The binder covers a largely helical patch on an HTH cro/C1-type domain-containing protein from Pseudomonadota. The patch runs along one helix, through a short loop and onto neighbouring helices, and it is rich in arginine and lysine.

Target sequence: MNFILLDDTDVSQAYATYLRELRQRAKLSRAALAERSCVPAATIKKFELTGQISFRQLLLLWQTLDSLDRLYQLTQSNNARITTPSSIDEVLKDEF

The binder is an antibody Fv, with residues numbered sequentially along each chain.

Starting heavy and light chains: VH: QITLKESGPTLVKPTQTLTLTCTFSGFSLSTSDTSVSWIRQPPGKALEWLASIYPFDRKYYNPSLKSRLTVTKDTSKNQVVLTMTNMDPVDTATYYCARMSEEKFGYWGQGTLVTVSS VL: DIQMTQSPSSLSTSVGDRVTITCRASQDLSLDVAWYQQKPGKAPKLLIYDATNLYSGVASRFSGSGSGTDFTFTISSLQPEDVATYFCQQDDLTPYTFGQGTKLEIK

Modelled complex:
Amino acid sequence: MNFILLDDTDVSQAYATYLRELRQRAKLSRAALAERSCVPAATIKKFELTGQISFRQLLLLWQTLDSLDRLYQLTQSNNARITTPSSIDEVLKDEF
Amino acid sequence: QITLKESGPTLVKPTQTLTLTCTFSGFSLSTSDTSVSWIRQPPGKALEWLASIYPFDRKYYNPSLKSRLTVTKDTSKNQVVLTMTNMDPVDTATYYCARMSEEKFGYWGQGTLVTVSS
Amino acid sequence: DIQMTQSPSSLSTSVGDRVTITCRASQDLSLDVAWYQQKPGKAPKLLIYDATNLYSGVASRFSGSGSGTDFTFTISSLQPEDVATYFCQQDDLTPYTFGQGTKLEIK
């Protein structure tokens, strides 16, 4: 298994590559994407080349090319399971 | 000082596979967020983009040639390799590799003429 | 595919003259055009990127303008060493495409 950890640059570049690929598949020029997303074409180009973009503008591009559902689901707890008490002490404990 | 150099055969027979290598000096593919493109120019004609390889091994090909092209990167050798199958006399051209970093397409190899004939 | 149409295809003029070459894109490219110089037997040399920006080490007599679909390349005062073919290129959508070139000669 590869143990190389991803950093913010790695993730930013990966997102830029992903959205560029979606734009290319959709046959959208940067100008056409800018019109639809309300993100300036120059900002789109900078993002595609460097991975640098504001979070707000990333969301605007994302909702134009893909669905925000996947990004939203990342913030949802996978641990919404009911906690079963394991002892009488846990039953009496006040969970803040 | 950044340089690019194309290497490979200069004469290829019809139906054969062409393999061209672009070797970089003064710059490391392993430590950069650059992309590399292959572009050809038939004698007396316009340049034609063939393929690009971007960071994270993202590859883009000219759709008219996609079934015939493969581009790969070997960061340990500081090389990018283009493979083009089923060569035909119409593929006779000077083949260039070029580097793009940020917003600039500023470094080109000198090119290599590949002649396809019987 | 985005078509890049250059005009004129060839041009003959005098040293010191202003030279203008145009490139029209088949769709809006914003500023995503570059201009190159190519001398016989040589690789292309980047002159202008993002429609208007002079590339490092390029003489200031070269300039670019335009946006959207109409782009212009200018040599403010033609020099003997400027005899070459000039062409535009778009880097917005694949396949990346080039103009057919403008062959510039001196009378």

All structures and binding effects here are computed estimates that only experiments could confirm.

The first design makes the replacement light Y96D, in CDR-L3, and the modelled interface is plausibly less stable than at the start. The tyrosine hydrogen-bonds to target R20. Aspartate could pair with arginine but is much shorter, so it may not reach. The variant has no reliable structure to check this against.

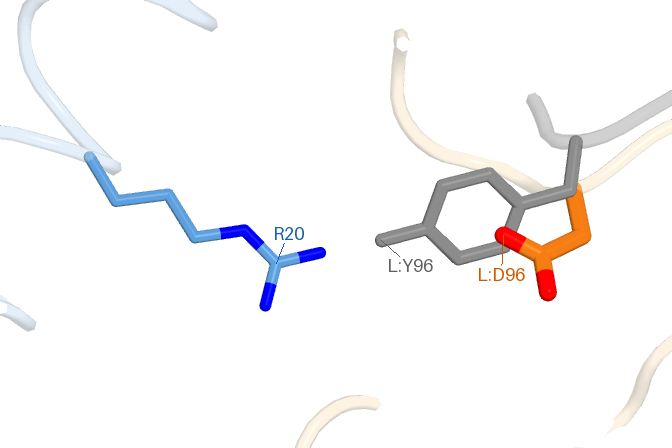
Light Y96D near target R20, with the old side chain gray, the new one orange and the target's residues blue. In every panel, a dashed line is a polar contact in that particular model; some don't hold up in repeat predictions, and the text doesn't count them.

With light Y96E, predicted binding worsens relative to the start. Glutamate reaches further than aspartate, yet again the pose is uncertain. Negative charge alone seems a poor substitute for the tyrosine's hydrogen bond to target R20.

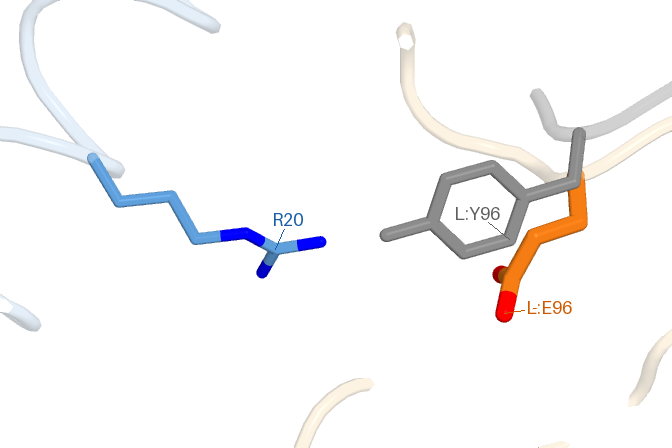
Light Y96E near target R20.

Light L93Q, also in CDR-L3, is predicted to be far worse than the starting design. The leucine lies against target Q24 and the loop residues K27, L28 and S29. The glutamine cannot be placed with confidence, but its polar amide may suit this spot less well than a branched hydrocarbon does.

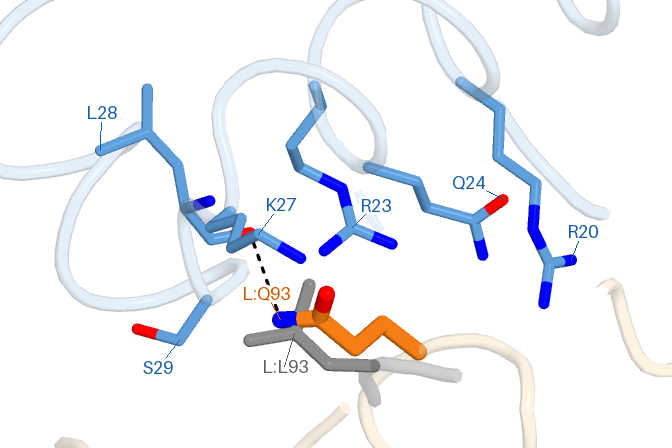
Light L93Q among target Q24, K27, L28 and S29.

The light D28F variant, in CDR-L1, is expected to bind far less strongly than the start. The aspartate makes a backbone hydrogen bond with target S29 and rests against A31. A bulky ring might disturb that close approach, though no dependable pose confirms it.

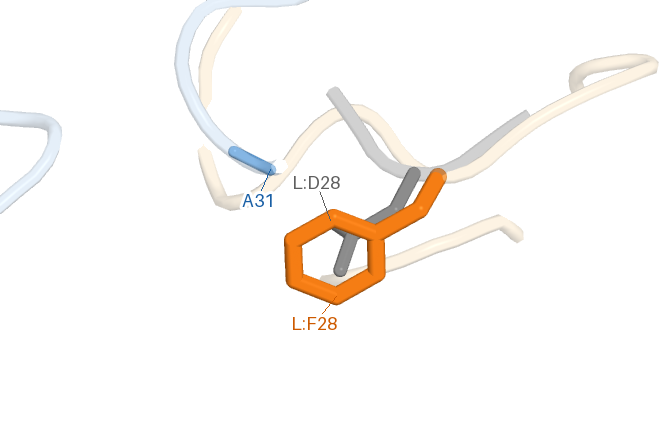
Light D28F, overlaid on the earlier pose, beside target A31.

In the light T94I variant, the binder's predicted hold is far weaker than at the start. This CDR-L3 threonine hydrogen-bonds to target Q24 through both backbone and side chain. Isoleucine keeps the branching but lacks the hydroxyl, a likely cost, although its own contacts remain unresolved.

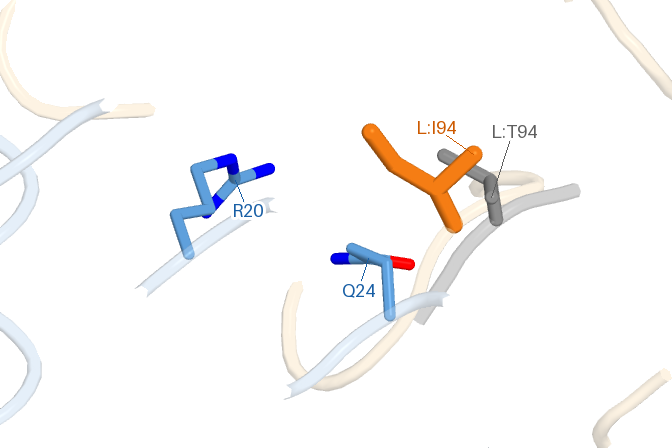
Light T94I, overlaid on the earlier pose, with target R20 and Q24.

With heavy E102G, in CDR-H3, the computed interaction is favoured over that of the start. Both glutamate and glycine only graze target L49, so the contacts do not explain the gain. Removing a charge or freeing the backbone may help the loop settle. This becomes the best design so far, and the glycine is carried forward.

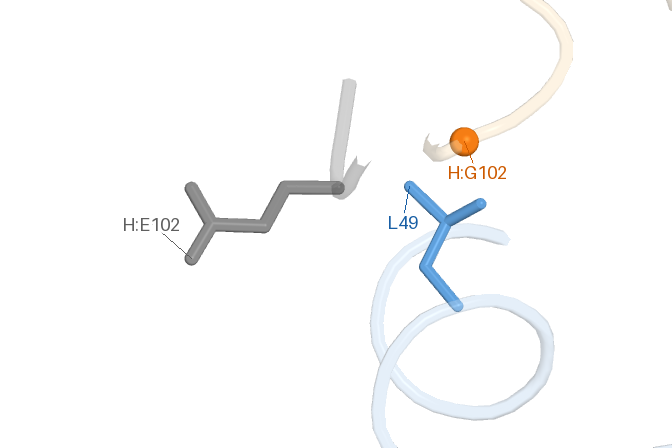
Heavy E102G beside target L49.

After heavy S32Q, in CDR-H1, the modelled interface is plausibly as stable as in the best design so far. The serine has no lasting contact here, whereas the longer glutamine reaches target D10 and Q13. That added contact brings no clear benefit, so serine stays.

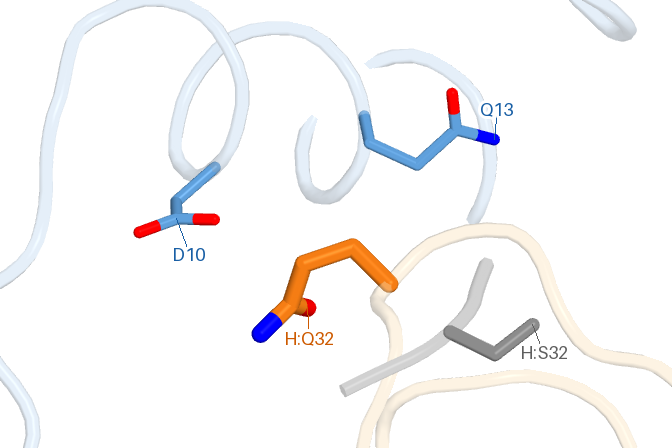
Heavy S32Q with target D10 and Q13, the old binder overlaid on the new pose.

When heavy S32Q is combined with light D91Y, predicted binding worsens against the best design so far. Light D91, in CDR-L3, makes a backbone hydrogen bond with target R30 and a salt bridge with K45, while tyrosine merely brushes both. The glutamine now finds no stable partner. Heavy E103 gains contact with target L49, but heavy Y54 loses target R20 and heavy F56 loses target A14. Since heavy S32Q alone is about neutral, the light replacement is the likelier cause. Neither is kept.

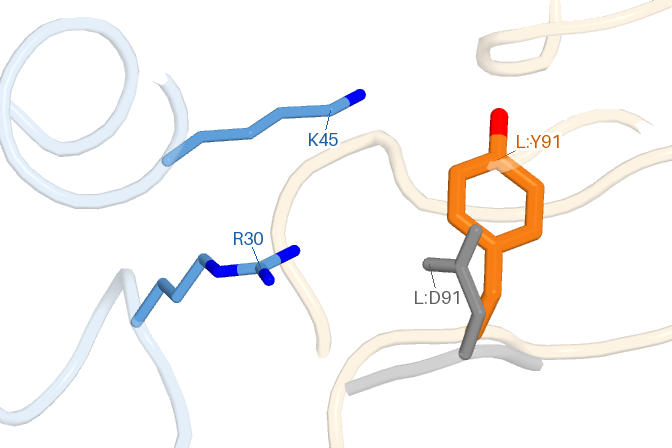
Light D91Y with target R30 and K45.

Heavy F56R and heavy R58E together, both in CDR-H2, are computed to be far worse than the best design so far. The phenylalanine covers target Q13, A14 and T17. The arginine lies along target T17, Y18 and E21, forming a salt bridge with E21. Exchanging a ring for a charge and reversing a nearby charge could unsettle this helix contact, but no trustworthy pose emerges, and this design cannot separate the two effects.

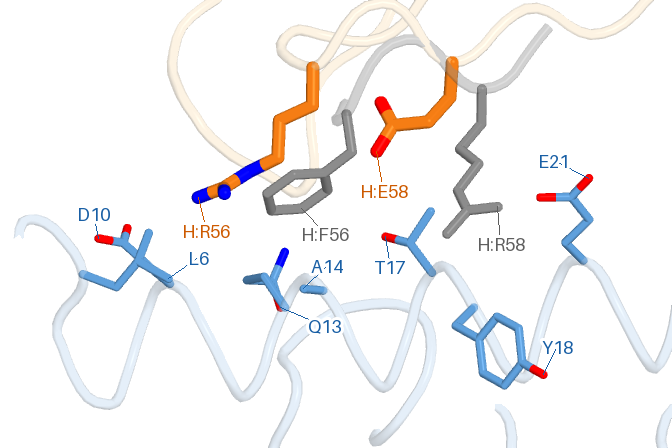
Heavy F56R and R58E, overlaid on the earlier pose, along target Q13, A14, T17, Y18 and E21.

The variant with heavy R58E alone is expected to bind about as strongly as the best design so far. Glutamate still touches target T17 and E21, and a new salt bridge with R20 may offset the like charge of E21. Heavy E103 gains contact with target L49. Meanwhile heavy Y54 loses its hydrogen bond to target R20, heavy F56 its contact with target A14, and light D32 its packing against target R30. Arginine stays, but this tolerance suggests that the previous loss stems from heavy F56R, alone or in combination.

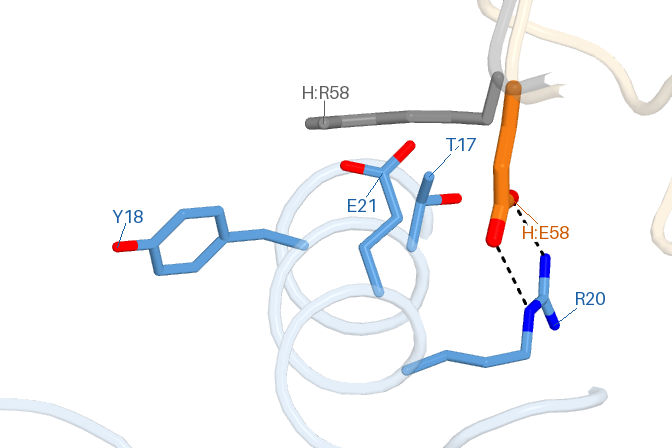
Heavy R58E with target T17, Y18, R20 and E21.

In the light S30R variant, the predicted hold is far weaker than in the best design so far. This CDR-L1 serine just skims target A31 and A41. The arginine's placement is uncertain, but it may be too large, or unwelcome near a positive surface.

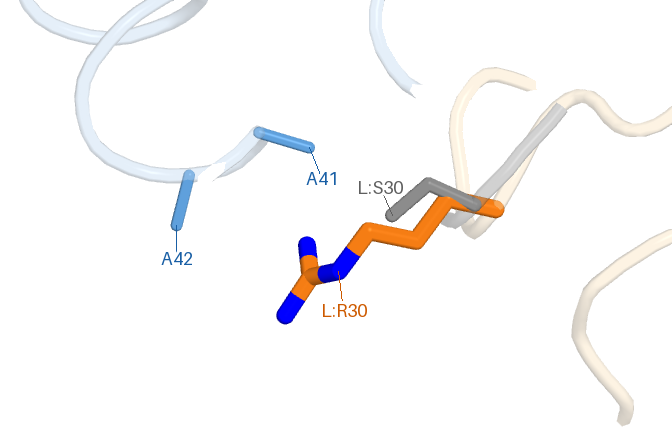
Light S30R near target A41 and A42.

With light Y96W, the computed interaction is disfavoured relative to the best design so far. Tryptophan makes only glancing contact with target R20, where tyrosine forms a hydrogen bond. Heavy Y60 gains a hydrogen bond to target E21 but leaves Q24, and heavy F56 leaves target Q13. Taken with the two acids, this suggests that the position needs a hydroxyl held at tyrosine's reach.

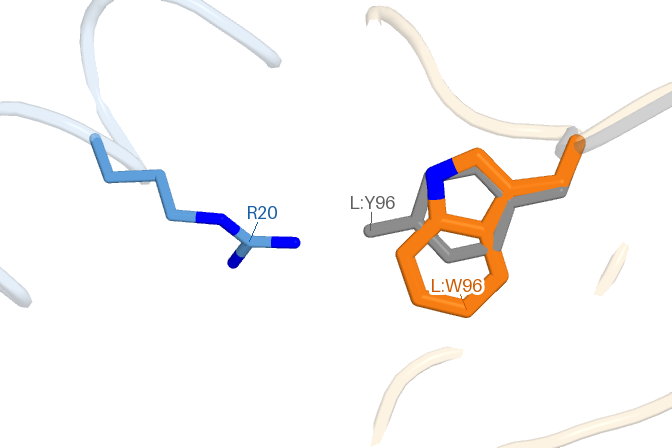
Light Y96W near target R20.

After light L31K in CDR-L1 and light D92S in CDR-L3, the modelled interface is plausibly more stable than in the best design so far. Neither leucine nor lysine at light 31 steadily touches the target. The serine gives up the aspartate's salt bridge with target R23 and its packing against S29 and R30. It keeps the backbone hydrogen bonds with target R23 and Q24, and the hydrogen bond to the backbone of R30. Light D91 gains a salt bridge with target R30, while light L93 loses contact with target S29. A smaller neighbour may let light D91 engage better, but neither replacement is tested alone. Both are carried forward.

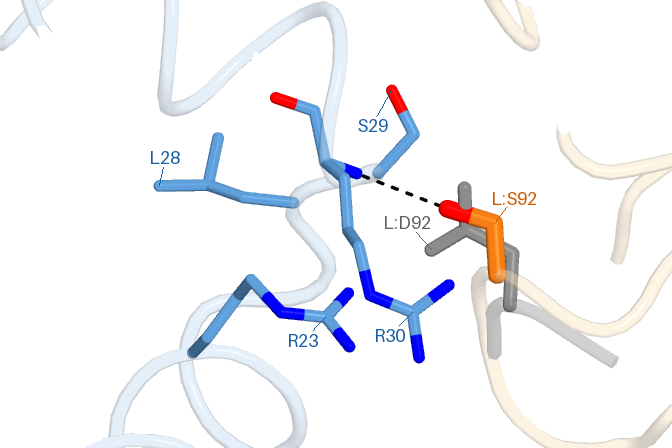
Light D92S with target R23, L28, S29 and R30.

With heavy S32D and light D50P, predicted binding worsens greatly against the new best design so far. In that design, heavy S32 hydrogen-bonds to target Q13, and light D50, in CDR-L2, forms a salt bridge with target K45. Neither new residue keeps a steady contact. Light Y49 picks up target K45, but heavy Y54 loses its hydrogen bond to target R20, and heavy F56 and R58 lose target A14 and Y18 respectively. Proline removes a charge and constrains the backbone, while the aspartate adds a charge, so either could contribute. Neither is kept.

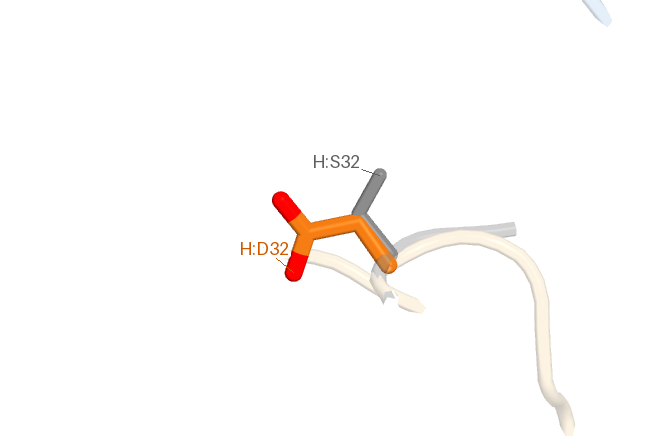
Heavy S32D, with the old binder overlaid on the new pose.

Heavy Y60R, in CDR-H2, is predicted to be far worse than the best design so far. The tyrosine rests against target E21 and Q24. Arginine might seem a natural partner for the glutamate, but no convincing pose results. The ring's packing probably matters more than a possible charge pair.

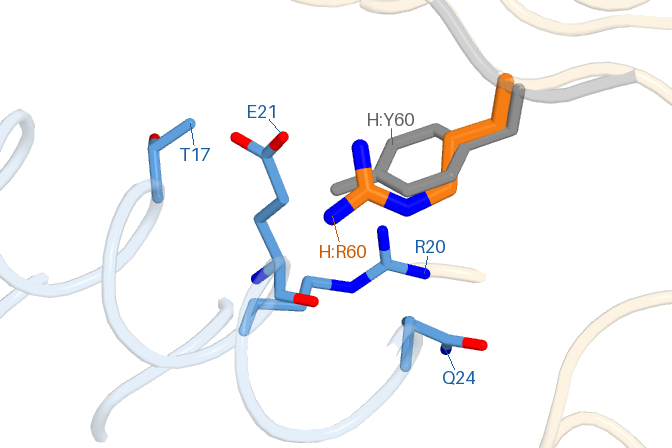
Heavy Y60R, overlaid on the earlier pose, with target T17, R20, E21 and Q24.

The best design overall carries heavy E102G, light L31K and light D92S. It is predicted to bind far better than the start, with moderate confidence in the modelled interface.

Final heavy and light chains: VH: QITLKESGPTLVKPTQTLTLTCTFSGFSLSTSDTSVSWIRQPPGKALEWLASIYPFDRKYYNPSLKSRLTVTKDTSKNQVVLTMTNMDPVDTATYYCARMSGEKFGYWGQGTLVTVSS VL: DIQMTQSPSSLSTSVGDRVTITCRASQDLSKDVAWYQQKPGKAPKLLIYDATNLYSGVASRFSGSGSGTDFTFTISSLQPEDVATYFCQQDSLTPYTFGQGTKLEIK

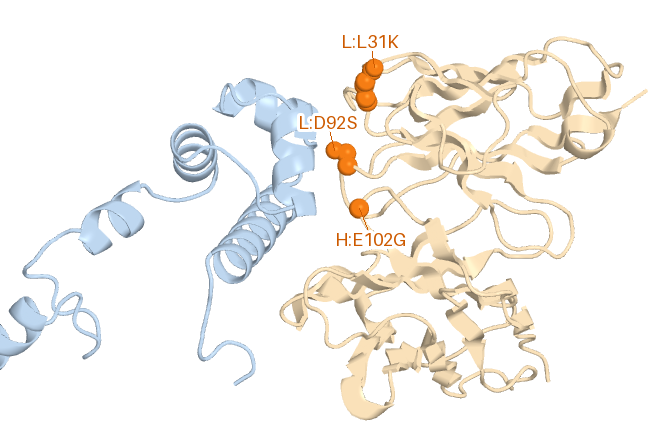
The final complex, with the target pale blue, the binder pale orange and the side chains that differ from the start as orange spheres.

Against this target, the predictions favour acids at light 32, 50 and 91, facing target R30 and K45. Around target R23 to S29, they favour a hydrophobic leucine at light 93 and a hydrogen-bonding threonine at light 94, with serine at light 92 when paired with lysine at light 31. Along the helix from target Q13 to Q24, aromatic residues carry the modelled interface: heavy F56 and Y60 provide packing, while heavy Y54 and light Y96 hydrogen-bond to target R20. Glycine is preferred to glutamate at heavy 102, and heavy 58 tolerates either arginine or glutamate. The predictions argue against bulky side chains at light 28 and 30, and against trading an aromatic contact for a charge simply because the opposite charge lies nearby.